# A nanobody interface on L-rhamnose mutarotase

An aspartate stands out among the alanines, valine and leucine of one helix in Microbacterium L-rhamnose mutarotase, the target of this nanobody. The effects described here come from structure prediction, so both poses and outcomes are computed and may differ from real binding.

Target: MITVGRRTRIRPGHEADYARIHARVPEAVASAIHRSGVVRWHIWLDGSTLFHSIDTTAGYAAFLDEIGALGPVDPAWDAVIADLLESGPDDDRVLELVWALDDAGQHGGVQP

Starting nanobody: EVQLVESGGGLVQAGGSLRLSCVASGIGSNIDYMAWYRQPPGNERDWVATIARRGIVYADSVKGRFTVSRDNAKNTLYLQMNSLEPEDTATYYCWDIGRKIWGQGTLVTVSS

In silico complex, binder last:
Amino acid sequence: MITVGRRTRIRPGHEADYARIHARVPEAVASAIHRSGVVRWHIWLDGSTLFHSIDTTAGYAAFLDEIGALGPVDPAWDAVIADLLESGPDDDRVLELVWALDDAGQHGGVQP
Amino acid sequence: EVQLVESGGGLVQAGGSLRLSCVASGIGSNIDYMAWYRQPPGNERDWVATIARRGIVYADSVKGRFTVSRDNAKNTLYLQMNSLEPEDTATYYCWDIGRKIWGQGTLVTVSS
């Protein structure tokens, strides 16, 4: 299992809308995410910033390839998400893993 | 409880125009995040447009012919349909994205 950290940003003034709307995503979207190799996806909100923890079976790149190959699953949902989130160059980033601890021990972060 | 009521459907000749309305009512109702869908006879519902706070996104099949507008004072969403074609024949529904509520639909029939 490969865990990815991701940070996105809510457009200012849309935080309550995001929390309400994203409390439940369309079933087809959730199903597509699962079929594309995501085991677990948590999203935390801090101010306008969203922190994501995504557990994948084959890695984030494989997930993106698989879900992209499905084509648009729910265009209406895509349009809503595009309205709620900032889309600038600094507003959606895969985060650098610094440290992890599990039952097997400690694991280092960034791979040079 | 929020309710959505569509109206304005009917029979129209190819090349003609219609304007549909969707009135949202009930405590807490608003039209900030809405969608128009249509269901052709014997087919699944197809996405037509998504309406959000920052703007409106249209399906390619209706872009340039259909225009969405809203009247927040009347809590009403409109779909202006121009240059209608027989393939636009469908029952048209409005959808509250956050509350996951459908209207009852209004039938549009475009004759050749």

Numbering is sequential along each chain and follows no antibody scheme. The aspartate is the target's Asp83. Each step mutates the baseline, meaning the best nanobody so far, and is compared with it.

## CDR1 and CDR2 around the target's Asp83

Step 1 is Arg53His/Arg54Glu. The binder's Arg53 forms a salt bridge with the target's Asp17 and touches Gly13 and His14, while Arg54 lies against Arg11 and Asp83. The variant shows far poorer predicted binding. No reliable pose emerges. Glutamate may be repelled by Asp83, but the two effects cannot be separated.

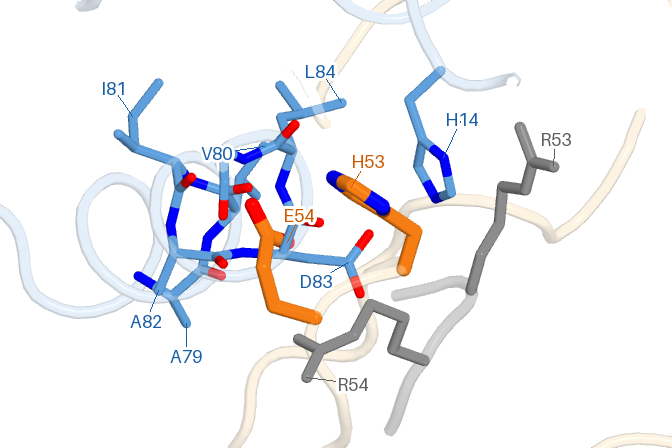
Arg53His/Arg54Glu overlaid on the earlier pose near the target's His14 and Asp83, with old side chains gray, new ones orange and target residues blue. Each close-up shows one of several predicted models, with close polar atoms joined by dashes; some don't hold up in repeat predictions, and the text doesn't count them.

Step 2 is Tyr33Ile/Thr50Ser. The binder's Tyr33 contacts the target's Asp17, Ile21 and Leu84 and hydrogen-bonds to Asp83; Thr50 touches Ala79. Modelling places the pair far below the baseline. Its position on the target is uncertain, perhaps because both replacements are smaller and isoleucine cannot supply the side-chain hydrogen bond.

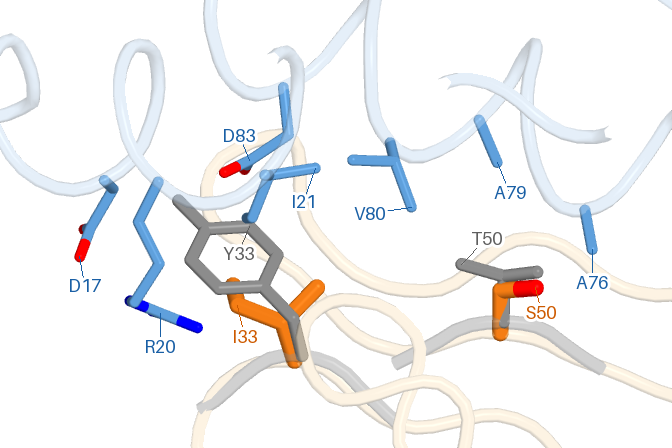
Tyr33Ile/Thr50Ser overlaid on the earlier pose near the target's Ile21, Ala79 and Asp83.

Step 3, Arg53Asp/Ile97Val, reverses the charge facing the target's Asp17 and shortens a CDR3 residue resting on Val80. Introducing both raises predicted affinity, and they are carried forward. Asp53 pairs with the target's Arg11, despite lying near Asp83, and Val97 touches Trp77 and Val80. The binder's Arg54 gains hydrogen bonds to the backbone of Ala82, Asp83 and Leu85. This polar network may explain the gain, though neither mutation is tested alone.

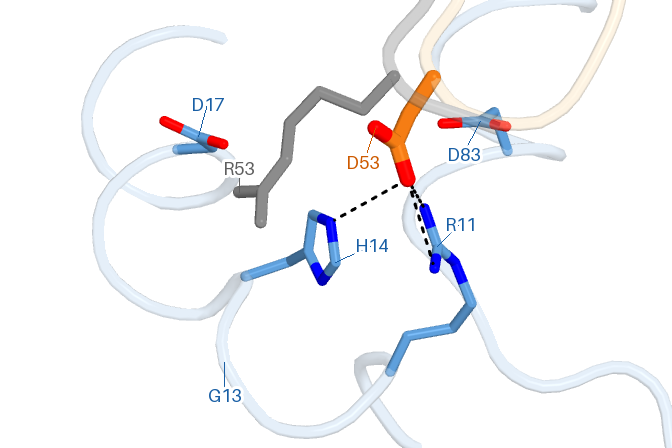
Arg53Asp with the target's Arg11, His14, Asp17 and Asp83.

## CDR3 beside the target's Ile21

Step 4, Gly98His, adds a ring where the binder only grazes the target's Ile21. There is reason to expect much weaker binding. No dependable pose is found; the loop may rely on glycine's backbone freedom.

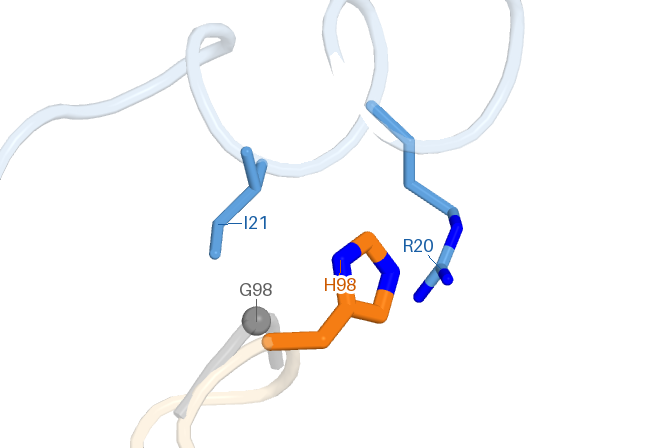
Gly98His beside the target's Arg20 and Ile21.

## CDR2 from the target's Arg11 to Ala79

Step 5, Asp53Val, replaces the binder residue that forms a salt bridge with the target's Arg11. The computed outcome is negative for binding. Val53 touches His14 and keeps the backbone hydrogen bond to Asp83, but Arg54 loses its bond to Leu85. Nonpolar contact seems a poor substitute for the charge pair.

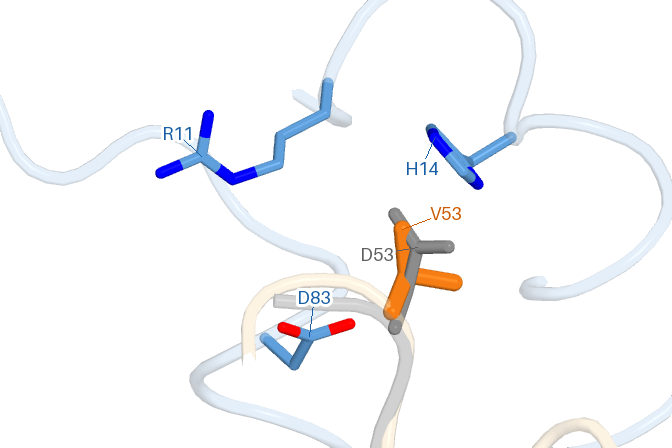
Asp53Val among the target's Arg11, His14 and Asp83.

Step 6, Asp53Gly, removes that same Arg11-facing side chain entirely. The nanobody likely ranks far below the baseline as a binder. Its pose is unresolved. Glycine offers neither charge nor valine's packing, which may explain the larger loss.

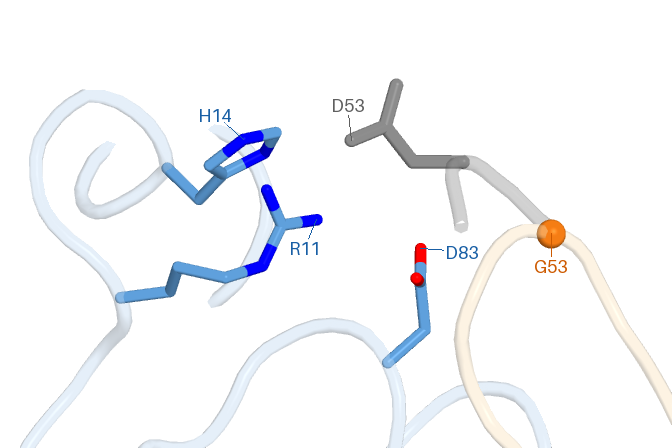
Asp53Gly near the target's Arg11, His14 and Asp83.

Step 7, Val57Ile, lengthens a binder side chain resting on the target's Ala79. This variant shows poorer predicted binding. Ile57 still touches Ala79, and the binder's Tyr37 gains a hydrogen bond to Asp74, so the contacts do not explain the decline.

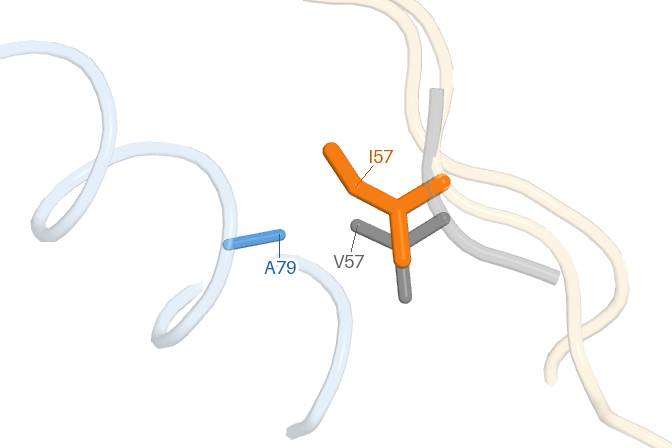
Val57Ile against the target's Ala79.

Step 8 is Asp53Leu/Arg54Ser. The original pair forms salt bridges with the target's Arg11 and Asp83 respectively, and Arg54 also bonds to the target backbone. The prediction puts the variant far beneath the baseline. It has no trustworthy pose, plausibly because both charge pairs are gone.

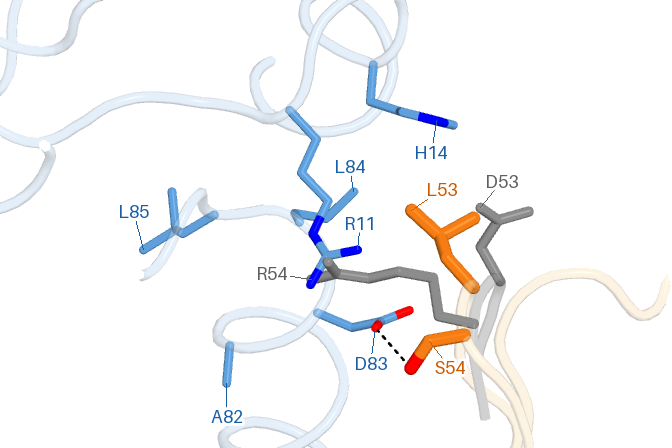
Asp53Leu/Arg54Ser near the target's Arg11, Ala82, Asp83 and Leu85.

Step 9 tests Arg54Ser alone, replacing the binder's link to Ala82, Asp83 and Leu85. Introducing it lowers modelled affinity. Serine still hydrogen-bonds to Asp83 but lacks the charge for a salt bridge and, apparently, the reach for the other two residues. The loss is milder than in step 8, suggesting that Asp53Leu contributes there.

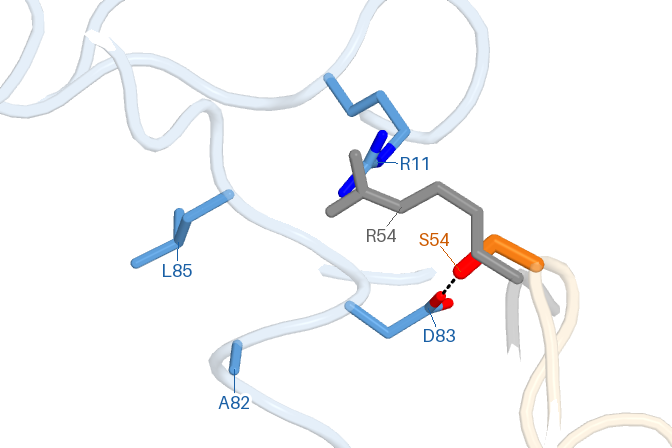
Arg54Ser with the target's Arg11, Ala82, Asp83 and Leu85.

Step 10, Ala52Leu, enlarges a binder residue that touches only the target's Asp83. Binding is expected to be stronger, and the mutation joins the baseline. Leu52 covers Ala79 and Val80 as well, and the binder's Lys100 gains a hydrogen bond to the backbone of Ile21. Burying this nonpolar helix face probably outweighs the contacts lost by the binder's Tyr37, Trp47 and Thr50.

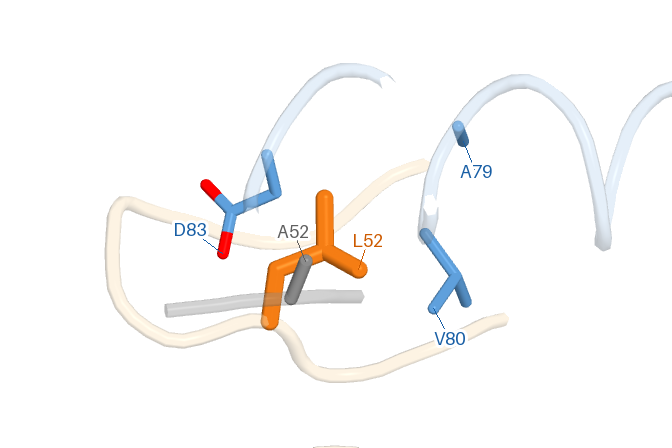
Ala52Leu against the target's Ala79, Val80 and Asp83.

## CDR1 and CDR3 across the two helices

Step 11, Gly98Pro, stiffens the binder where it brushes the target's Arg20 and Ile21. The computed effect on binding is strongly negative. Pro98 rests on Ile21 and new contacts form around Pro75 and Ala76, but the binder's Tyr33, Asp53 and Val57 each lose one. A constrained loop may shift the whole nanobody.

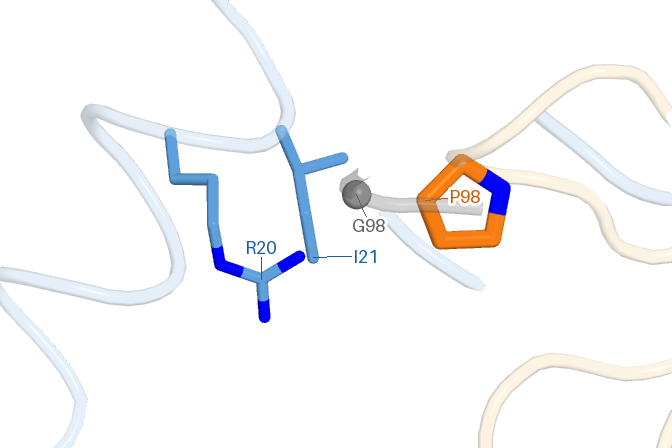
Gly98Pro beside the target's Arg20 and Ile21.

Step 12 is Tyr33Lys/Lys100Asp. The binder's Tyr33 spans the target's Asp17, Ile21, Val80, Asp83 and Leu84, while Lys100 bonds to the backbone of Ile21 and Arg24. This design likely binds far less well than the baseline. No convincing pose results. Losing either the ring or the lysine's hydrogen bonds could be responsible.

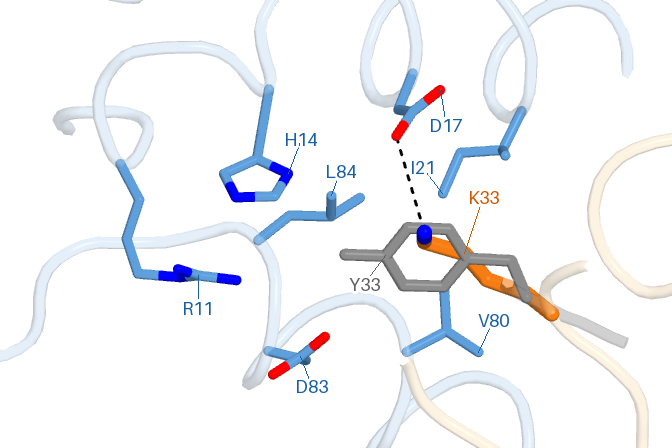
Tyr33Lys among the target's Asp17, Ile21, Val80, Asp83 and Leu84.

Step 13, Tyr33Phe/Gly98Ile, removes the hydroxyl that bonds to the target's Asp83 and adds bulk where glycine skims Arg20 and Ile21. The variant shows much poorer modelled binding. Phe33 touches His14, Val80, Asp83 and Leu84 but leaves Asp17 and Ile21, while Ile98 meets Asp17 and Arg20. The binder's Tyr33 and Arg54 hydrogen bonds to Asp83 that involve the hydroxyl or backbone disappear. Either mutation could drive the loss.

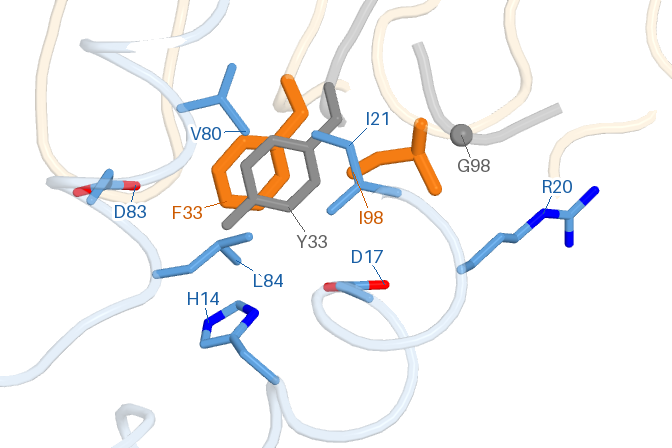
Tyr33Phe/Gly98Ile with the target's Asp17, Arg20, Val80 and Asp83.

Step 14, Tyr33Leu, changes only the binder ring that spans both helices and bonds to Asp83. Modelling places it far below the baseline. Leu33 touches just the target's Asp17, and the binder's Val97 loses Val80. Leucine apparently cannot match tyrosine's broad ring and polar tip.

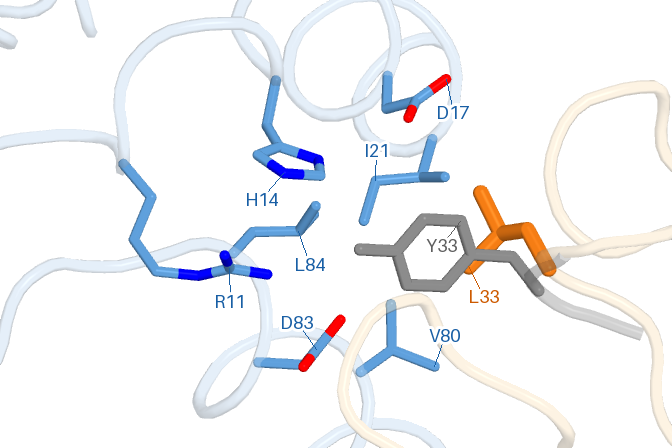
Tyr33Leu near the target's Asp17, Ile21, Val80 and Asp83.

Step 15, Gly98Tyr, puts an aromatic ring at the binder's faint contact with Arg20 and Ile21. Introducing it lowers predicted affinity. Tyr98 lies against the target's Asp17, Arg20 and Ile21, but Tyr33 loses its packing on Asp17, Val80 and Asp83. The new contacts seem to come at Tyr33's expense. This bulky residue costs less than histidine or proline, so size alone does not explain the position's preference.

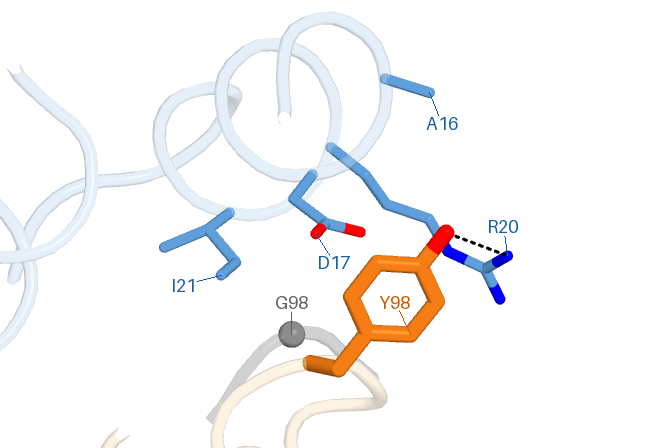
Gly98Tyr beside the target's Asp17, Arg20 and Ile21.

Step 16, Val97Phe, enlarges a binder residue touching the target's Ile21 and Val80. There is reason to expect stronger binding, and the mutation is kept. Phe97 retains both contacts and adds Ala76 and Trp77, while the binder's Trp47 regains Pro75. The ring probably fills the hydrophobic patch between the helices more fully.

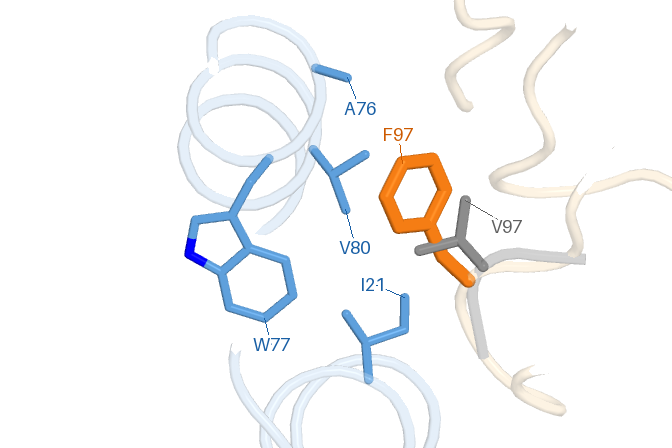
Val97Phe among the target's Ile21, Ala76, Trp77 and Val80.

## The whole interface

The best design carries Ala52Leu/Arg53Asp/Ile97Phe relative to the start. It is predicted to bind far better, and its interface is modelled with confidence.

Final nanobody: EVQLVESGGGLVQAGGSLRLSCVASGIGSNIDYMAWYRQPPGNERDWVATILDRGIVYADSVKGRFTVSRDNAKNTLYLQMNSLEPEDTATYYCWDFGRKIWGQGTLVTVSS

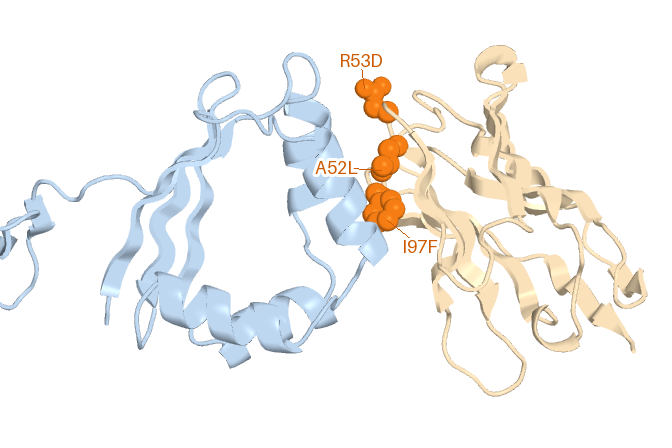
The final complex, with the target pale blue, the binder pale orange and side chains that differ from the start as orange spheres.

The predictions favor hydrophobic packing next to a polar network centred on the target's Asp83. On the binder, tyrosine at position 33 spans both helices and hydrogen-bonds to that aspartate. Leucine at 52 covers the target's Ala79 and Val80, and phenylalanine at 97 meets Ile21, Ala76, Trp77 and Val80. An acid at binder position 53 pairs with the target's Arg11, while arginine at 54 pairs with Asp83. The binder's Trp47 and Lys100 add outer contacts, though neither is tested alone.

The predictions argue against replacing the binder's Tyr33, neutralizing Asp53 or Arg54, lengthening Val57, or giving Gly98 any of the side chains tried. Added bulk appears useful where it meets the nonpolar helix surface and leaves Tyr33 in place.